# Fitting an antibody to a charged surface of arsenite methyltransferase

A charged protein surface poses a problem of exchange: a binder displaces water from polar groups and must offer them suitable partners in return. The site on this bacterial arsenite methyltransferase mixed acidic and basic side chains with exposed backbone and small nonpolar patches. The binder was an antibody Fv, and each mutant was made from, and compared with, the best design so far. Every structure and binding outcome described here came from computation rather than experiment.

Target sequence: MNIGHIGYSLAEKKKLICPWQLAPLIDNRLRPFVHNPEKIFAPYVAEGMTVLDVGCGAGFTSLGLARIVGDRGLVIAADIQSKMLRMVKERAVRAGLSNRIRVHLCEPVHIGLQEELDFAVAFFMVHEVPDVRAFLEEIYKLLKADGRFFITEPKIHVGFRAFRRVIQESQEVGFEIAERPSVRFGQTVLLVKGN

Starting design: VH: QVQLQESGPGLVKPSQTLSLTCSFSGFSLSTSGYRIGWIRQPSGKGLEWLAHINYEGTARYNPSLKSRLTISKDTSKNQVSLKITSVTAADTAVYFCARTNVANPENNSWGQGTLVTVSS VL: DIQMTQSTSSLSASVGDRVTITCRASQSIYNNLNWYQQKPGKAVKLLIYWASRLASGVPSRFSGSGSGTDYTLTISSLQQEDFATYFCQQRRDFPYTFGQGTKLEIK

The predicted pose of the binder on its target:
């Protein structure tokens, strides 16, 4: 194998993984009145599922998902910041959910997940990803057949045109649109890994 | 009210092509998330998933039968068709169509089925 | 292909009995499992999806449980209308495969 091909592939993976967004910490005491992750995700997530919360921040969404998947399920809370993941672990212990949540520190080279995912969520983080296409391709590979990907982006920071482009790129990767869920103050799409 | 109804020839001779039609009402296949699939059941046996088609017209087939199956839709007529080529006695079964929704799996509706017998 | 096995092909029970029907997958399916009820001459009816979620309009005496490869459908107090054939189906991976069915007969 040529050194150039190996080097090019590694550089692309480092670039695609390394700039994962710092999940903005919009976690405050009023957020549960605006967003209820259990209510938002209960139609799509069930007991026993393996779910990825990509760009999880301090774990607001991850904790809600953990309540849904139950003791036989798994939430993978992924972020680029070890500080955020430490907060996720602390909050999971306090909530009695530590057995359902696995933190994952993003590496520059790749995401080393072994399980296939039933569900993935990108909550208010895709607009901070420098290479959206490569990000979508990574999620696509991790999902099982008919696995679903929930993307929501803030209406304030993300224009309708920019969100439509995310949807279009997702479809080019191989996703089909399953639904347009309603999330307060968000633009949302539920995608499915078609075939 | 969601309704699906299968129609077919009843009797088909070996080596011929079996054509089935699913006529439906109460929803549109143009709506994202919906798929129409075909399932069959030989007498006294289990169910076998054959194919489905989604709102964009993208089809998937059971790999064991893929070379013999064609699924298509006619959105203007609210119909989905399945063709099975080169039939044998092993294709004798009750054939069902079903609607599924990948976003909301409880939205799962079947027709009553139609018997197709492959016999000389 | 993921194989689904319902080891009991026929089960006899009386009205009022608690009935358990089992389904085993050849590999983990992560609760991507449906249960269906089939009666002669009638459309197949979804009872349970995602292993444990009760479909709309299905009586609460039906429940589903399990994880990994082992799943169960339970009818807590059997009614006259529950005599039927029950199928599991995995939807974890393509093609979507069914168990052979368990026929529930009156004793």
């Amino acid at each position: 194998m040529n050194i150039g091909h190996i080097g090019y592939s590694l550089a692309e993976k480092k670039k695609l993984i390394c700039p994962w967004q710092l999940a903005p910490l919009i976690d405050n005491r009023l957020r549960p009145f605006v967003h209820n992750p259990e209510k938002i995700f209960a139609p799509y997530v069930a007991e026993g599922m393996t779910v990825l919360d990509v760009g999880c921040g301090a774990g607001f969404t991850s904790l809600g998902l953990a309540r849904i998947v139950g003791d036989r399920g798994l939430v993978i809370a992924a972020d680029i910041q070890s500080k955020m993941l430490r907060m996720v672990k602390e909050r999971a212990v306090r909530a009695g959910l530590s057995n359902r949540i696995r933190v994952h520190l993003c590496e520059p080279v790749h995401i080393g997940l072994q399980e296939e995912l039933d569900f993935a969520v990108a909550f208010f983080m895709v607009h901070e990803v420098p290479d959206v296409r490569a990000f979508l391709e990574e999620i696509y590979k991790l999902l099982k057949a008919d696995g679903r990907f929930f993307i929501t982006e803030p209406k304030i920071h993300v224009g309708f045109r920019a969100f439509r482009r995310v949807i279009q790129e997702s479809q080019e990767v191989g996703f089909e649109i399953a639904e347009r869920p309603s999330v307060r103050f968000g633009q949302t799409v539920l995608l499915v890994k078609g075939n | 009210q969601v309704q699906l109804q299968e129609s077919g020839p009843g009797l088909v001779k070996p080596s011929q092509t079996l054509s089935l039609t699913c006529s439906f009402s109460g929803f549109s296949l143009s709506t994202s998330g919906y798929r129409i699939g075909w399932i069959r059941q030989p007498s006294g046996k289990g169910l076998e998933w054959l194919a489905h088609i989604n709102y964009e017209g993208t089809a998937r087939y059971n790999p064991s039968l893929k070379s013999r199956l064609t699924i298509s839709k006619d959105t203007s007529k609210n119909q989905v068709s399945l063709k099975i080529t080169s039939v044998t006695a092993a294709d004798t079964a009750v054939y069902f169509c079903a609607r599924t929704n990948v976003a909301n799996p409880e939205n799962n509706s079947w027709g009553q089925g139609t018997l197709v017998t492959v016999s000389s | 292909d993921i194989q689904m096995t319902q080891s009991t092909s026929s089960l006899s029970a009386s009205v009022g009995d608690r009935v358990t029907i089992t389904c085993r997958a050849s590999q983990s399916i992560y609760n991507n499992l449906n249960w269906y009820q089939q009666k002669p001459g009638k459309a197949v009816k979804l009872l349970i999806y995602w292993a444990s979620r009760l479909a709309s309009g299905v009586p609460s005496r039906f429940s589903g449980s399990g994880s990994g490869t082992d799943y169960t459908l339970t009818i807590s107090s059997l009614q006259q209308e529950d005599f039927a054939t029950y199928f599991c189906q995995q939807r974890r991976d393509f093609p979507y495969t069914f168990g052979q069915g368990t026929k529930l007969e009156i004793k």

Binder residues are labelled heavy or light and numbered sequentially along each chain, without an antibody numbering scheme.

## The first and second heavy-chain loops

The first mutation was heavy serine 32 to glutamate, in CDR-H1, where the serine had rested against target Ile177. Introduced into the starting design, it produced a large predicted gain in binding and was kept. The glutamate still touched Ile177 and added a salt bridge to target Arg180, probably because it had the reach and charge that serine lacked. Among the accompanying shifts, heavy Tyr55 settled against Ile177 and heavy Glu56 hydrogen-bonded to target Gln171.

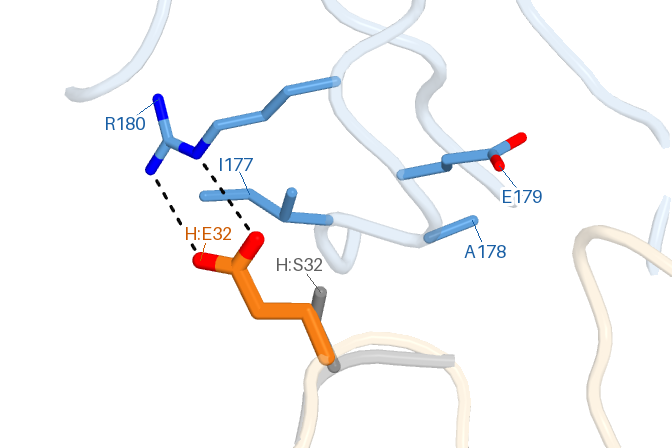
Heavy serine 32 (gray) to glutamate (orange), with target Ile177, Ala178, Glu179 and Arg180 in blue. The close-ups each come from a single predicted structure, whose polar contacts are dashed; a bond that most other predictions lack is treated as absent in the text.

Heavy threonine 58 to asparagine altered a CDR-H2 residue that had no lasting contact with the target. All told, this mutant was predicted to bind no differently, and threonine stayed. The asparagine found no partner either.

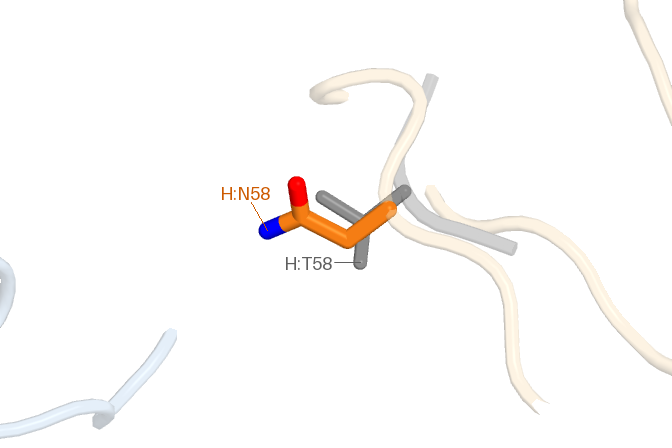
Heavy threonine 58 to asparagine, with no target residue near enough to draw.

The next mutant combined heavy glutamate 32 to serine with heavy glycine 33 to alanine. The glutamate had engaged target Ile177 and Arg180, while the glycine had made a backbone-to-backbone hydrogen bond with Ile177. When both mutations were introduced, the modelled complex was far weaker, and they were discarded. No reliable binding arrangement emerged. Because the starting design had docked with serine at position 32, suspicion fell on the alanine, whose methyl group may have hindered the close approach of the two backbones.

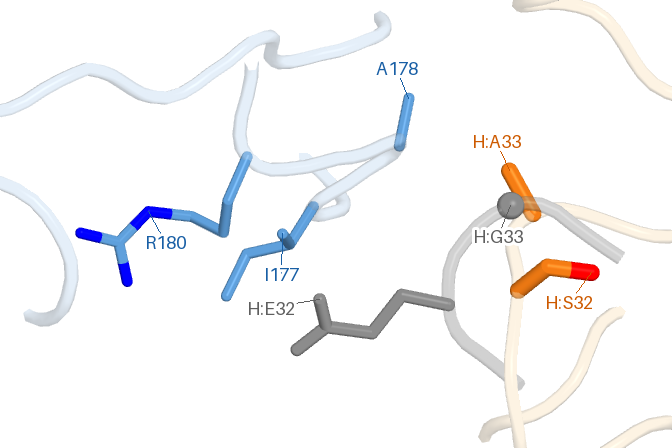
Heavy glutamate 32 to serine and glycine 33 to alanine, with target Ile177, Ala178 and Arg180.

## The second and third heavy-chain loops

Heavy asparagine 104 to histidine changed a CDR-H3 residue without a steady target partner. The prediction, in short, was better binding, and the histidine was carried forward. It lay against target Glu179 and hydrogen-bonded to it, suggesting that the larger polar ring spanned a gap that the amide could not.

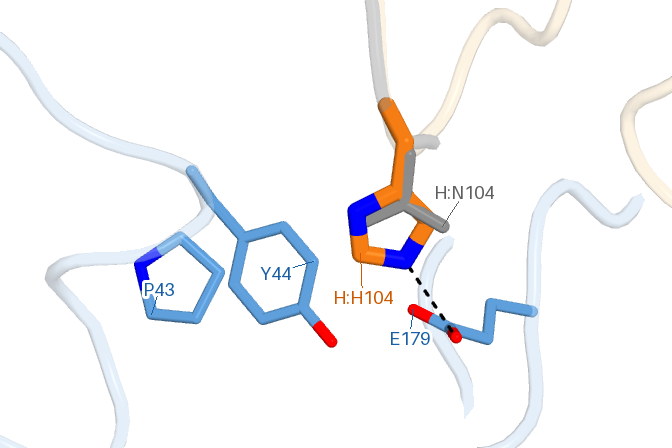
Heavy asparagine 104 to histidine, with target Pro43, Tyr44 and Glu179.

Heavy threonine 58 to asparagine was tried again on this new background, where the threonine still made no persistent contact. The computed interface was plausibly as stable as before, and the mutation was dropped. Once more, the asparagine did not engage the target.

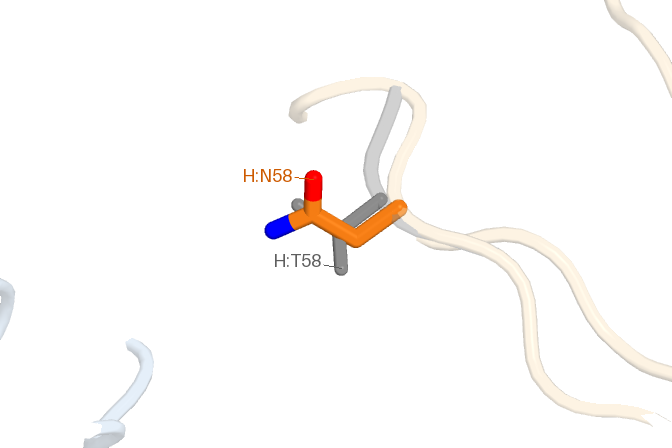
Heavy threonine 58 to asparagine, with no target residue in drawing range.

Heavy asparagine 108 to glutamate placed a charge at another CDR-H3 position lacking a regular contact. Carrying it, the binder was unchanged in predicted binding, so asparagine remained. The glutamate formed no steady interaction, presumably because no complementary group lay within reach.

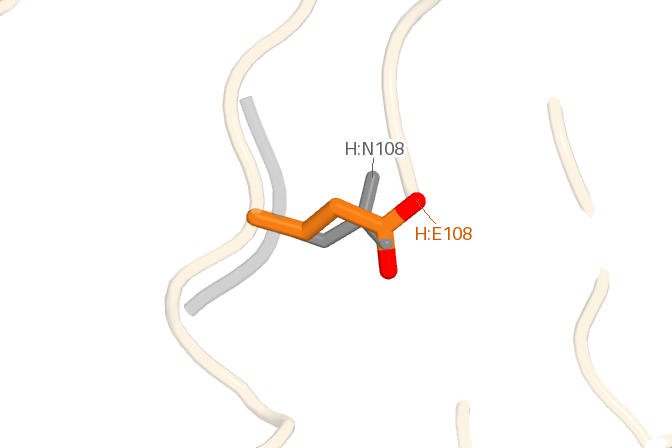
Heavy asparagine 108 to glutamate, with no target residue close enough to show.

Heavy valine 102 to alanine shortened a CDR-H3 residue that had touched target Ala178 and Val192 and hydrogen-bonded through its backbone to target Arg148. Introduced into the best design so far, it produced no net change in predicted binding and was set aside. Alanine retained only the Val192 contact, which suggested that the other two contributed little.

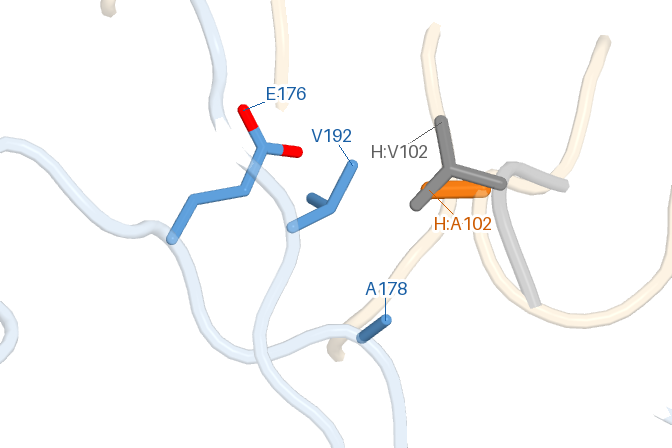
Heavy valine 102 to alanine, with target Glu176, Ala178 and Val192.

Heavy valine 102 to phenylalanine instead enlarged the side chain beside target Ala178 and Val192. Overall, this mutant was predicted to bind more weakly, and valine was retained. The ring touched target Asp146 and Val192, and light Tyr96 also came against Asp146. However, heavy Arg35 lost its salt bridge to that aspartate, and heavy Tyr55 lost its packing against target Ile177. The added bulk probably disturbed neighbouring interactions worth more than the new ones.

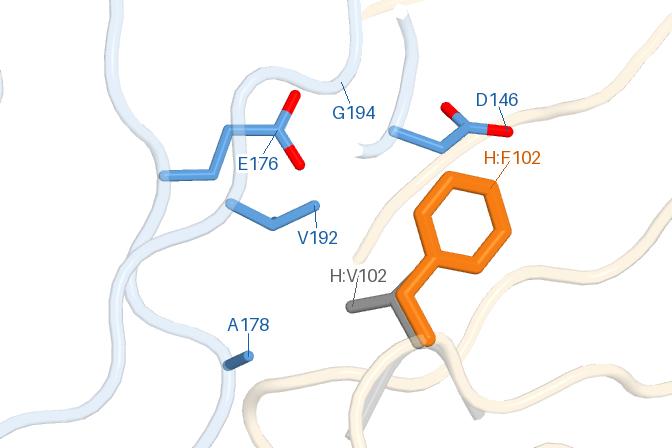
Heavy valine 102 to phenylalanine, with target Asp146, Glu176, Ala178, Val192 and Gly194.

## Across the heavy- and light-chain contacts

Heavy valine 102 to threonine was paired with light tyrosine 30 to arginine, in CDR-L1. The valine had contacted target Arg148, Ala178 and Val192, whereas the tyrosine had only grazed target Asp118. With both mutations in place, the modelled complex was tighter, and both were kept. Threonine preserved the Arg148 and Val192 contacts, while arginine lay against target Glu116 and Asp118 and formed salt bridges with both. Charge complementarity was the likelier source of the gain, although neither mutation was tested alone.

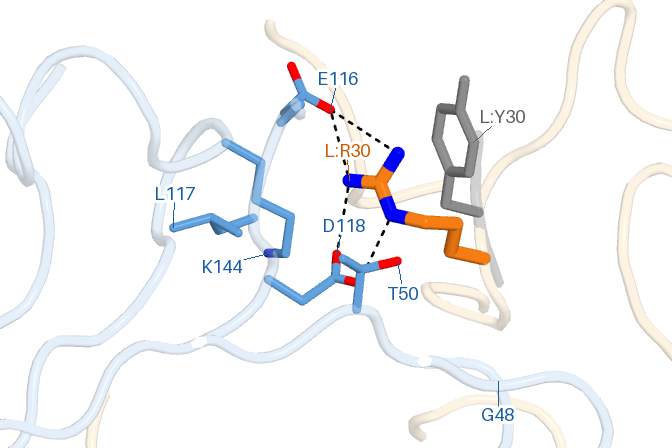
Light tyrosine 30 to arginine, with target residues including Glu116, Leu117, Asp118 and Lys144.

Heavy glycine 33 to aspartate came with heavy alanine 103 to serine. The glycine had bonded to the backbone of target Ile177, and the alanine had rested on target Ala178 and Glu179. In brief, far worse binding was predicted, and neither mutation was adopted. The binder could not be placed with confidence, leaving no contacts to interpret. Both mutants that replaced heavy Gly33 had thus fared badly, consistent with little room for a side chain there, though the serine could have contributed.

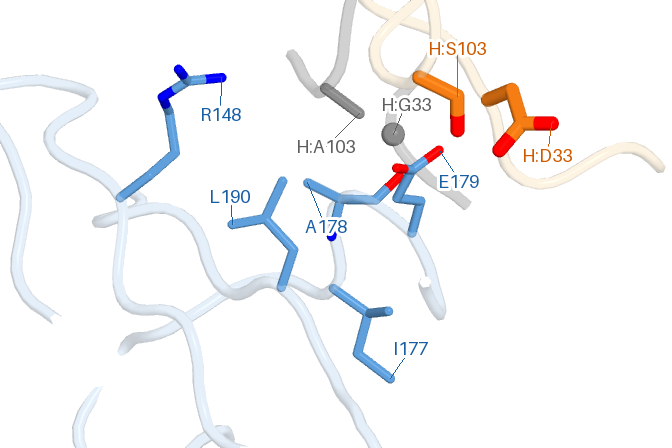
Heavy glycine 33 to aspartate and alanine 103 to serine, laid onto the earlier design's pose beside target Arg148, Ile177, Ala178, Glu179 and Leu190.

Heavy tyrosine 55 to arginine was combined with light arginine 91 to histidine, in CDR-L3. The tyrosine had touched target Ile177 and bonded to its backbone, while the light-chain arginine had formed a salt bridge with target Asp146. The computed interface afterwards was plausibly just as stable, and the pair was not kept. Heavy Arg55 found no steady partner, and light His91 only brushed target Lys144 and Ala145. Hydrogen bonds to target Gln171 and Arg148 also disappeared, while light Phe94 met Ala145. The contacts did not explain why these losses cost so little.

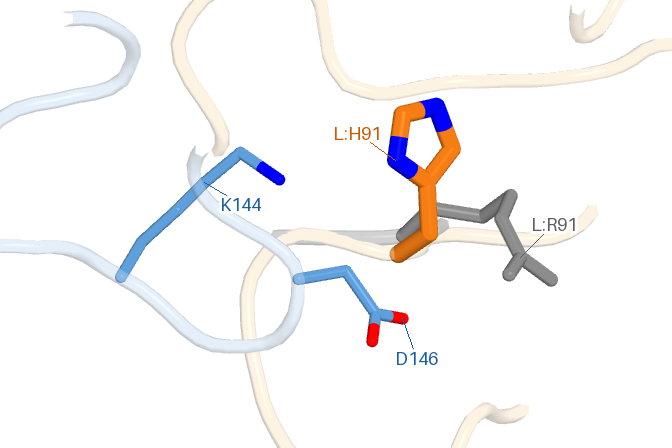
Light arginine 91 to histidine, with target Lys144 and Asp146.

Light asparagine 31 to phenylalanine replaced a CDR-L1 residue that had bonded to the backbone of target Glu47 and touched target Gly48. With this mutation, the binder matched the best design so far in predicted binding, and asparagine stayed. The ring lay against target Gly48 and Arg72. Light Trp50 took up a bond to the Glu47 backbone but lost contact with target Tyr44 and Arg148. Light Asn32 lost its bond to target Asp118, and light Asp93 approached the like-charged target Glu116. Gains and losses may have cancelled.

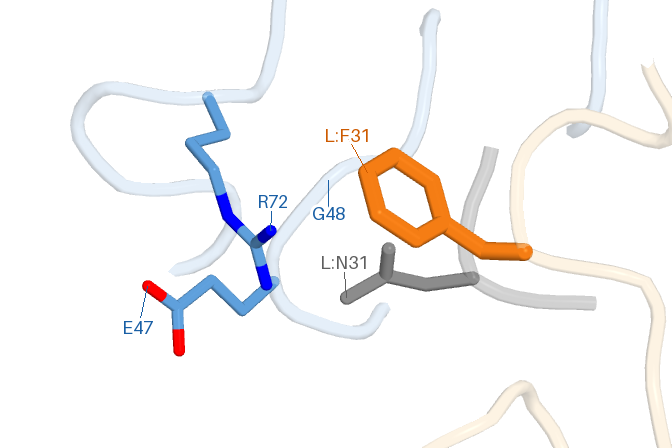
Light asparagine 31 to phenylalanine, with target Glu47, Gly48 and Arg72.

Heavy threonine 102 to asparagine revisited the residue contacting target Arg148 and Val192. Placed in the best design so far, it brought no net change in expected binding and was left out. Asparagine kept the Val192 contact and exchanged the Arg148 bond for one to target Asp146, while heavy Ala103 lost touch with target Glu179. The position apparently tolerated several modestly sized side chains.

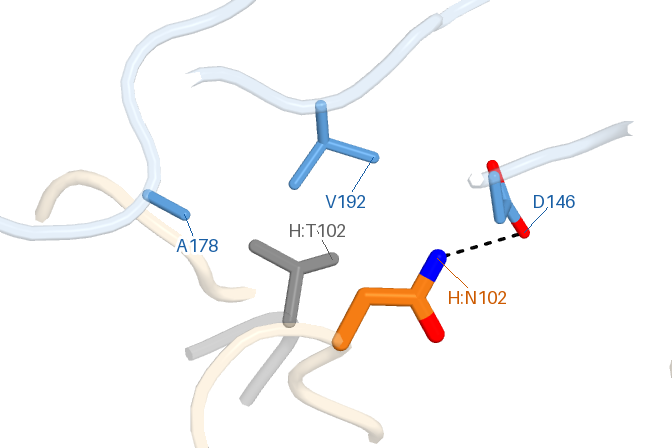
Heavy threonine 102 to asparagine, with target Asp146, Ala178 and Val192.

Light arginine 53 to lysine altered a CDR-L2 residue that had hydrogen-bonded to the target backbone at Ala42 and Val45 and leaned on Ala46. On balance, this mutant was predicted to bind no differently, and arginine remained. Lysine kept only the Ala46 contact, so the lost bonds may have offered little advantage over bonds to water.

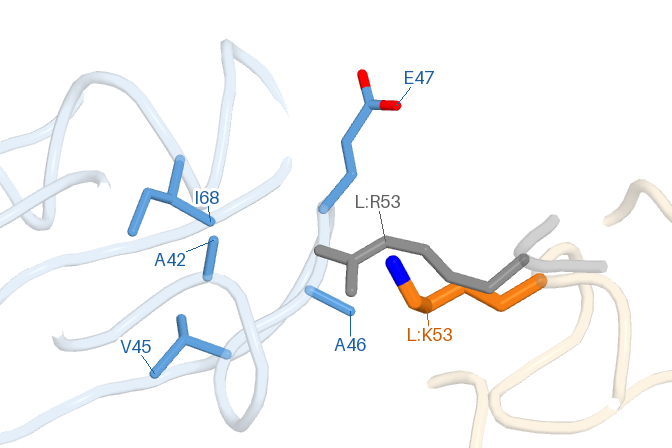
Light arginine 53 to lysine, with target Ala42, Val45, Ala46, Glu47 and Ile68.

## The whole interface

The best design overall carried heavy serine 32 to glutamate, heavy valine 102 to threonine, heavy asparagine 104 to histidine and light tyrosine 30 to arginine. It was predicted to bind far better than the starting design, with a confidently modelled interface.

Final design: VH: QVQLQESGPGLVKPSQTLSLTCSFSGFSLSTEGYRIGWIRQPSGKGLEWLAHINYEGTARYNPSLKSRLTISKDTSKNQVSLKITSVTAADTAVYFCARTNTAHPENNSWGQGTLVTVSS VL: DIQMTQSTSSLSASVGDRVTITCRASQSIRNNLNWYQQKPGKAVKLLIYWASRLASGVPSRFSGSGSGTDYTLTISSLQQEDFATYFCQQRRDFPYTFGQGTKLEIK

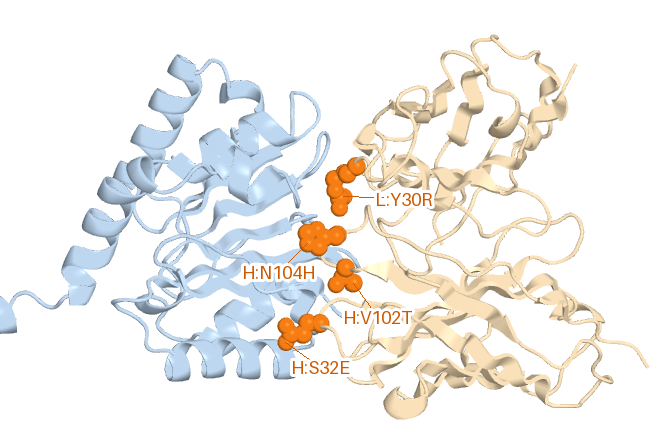
The final complex, with the target in pale blue, the binder in pale orange and side chains that differ from the start as orange spheres.

The predictions favored polar side chains that reached a complementary partner: glutamate at heavy 32 for target Arg180, histidine at heavy 104 for target Glu179 and, probably, arginine at light 30 for target Glu116 and Asp118. These supplemented a core in which heavy Gly33 met the backbone of target Ile177, heavy Arg35 bridged target Asp146 and Glu176, and light Trp50 covered the patch around target Pro43 and Tyr44.

They also favored keeping glycine at heavy 33 and a small or medium side chain at heavy 102, avoiding the bulk of phenylalanine. Mutations that found no target partner, as at heavy 58 and 108, offered no predicted benefit.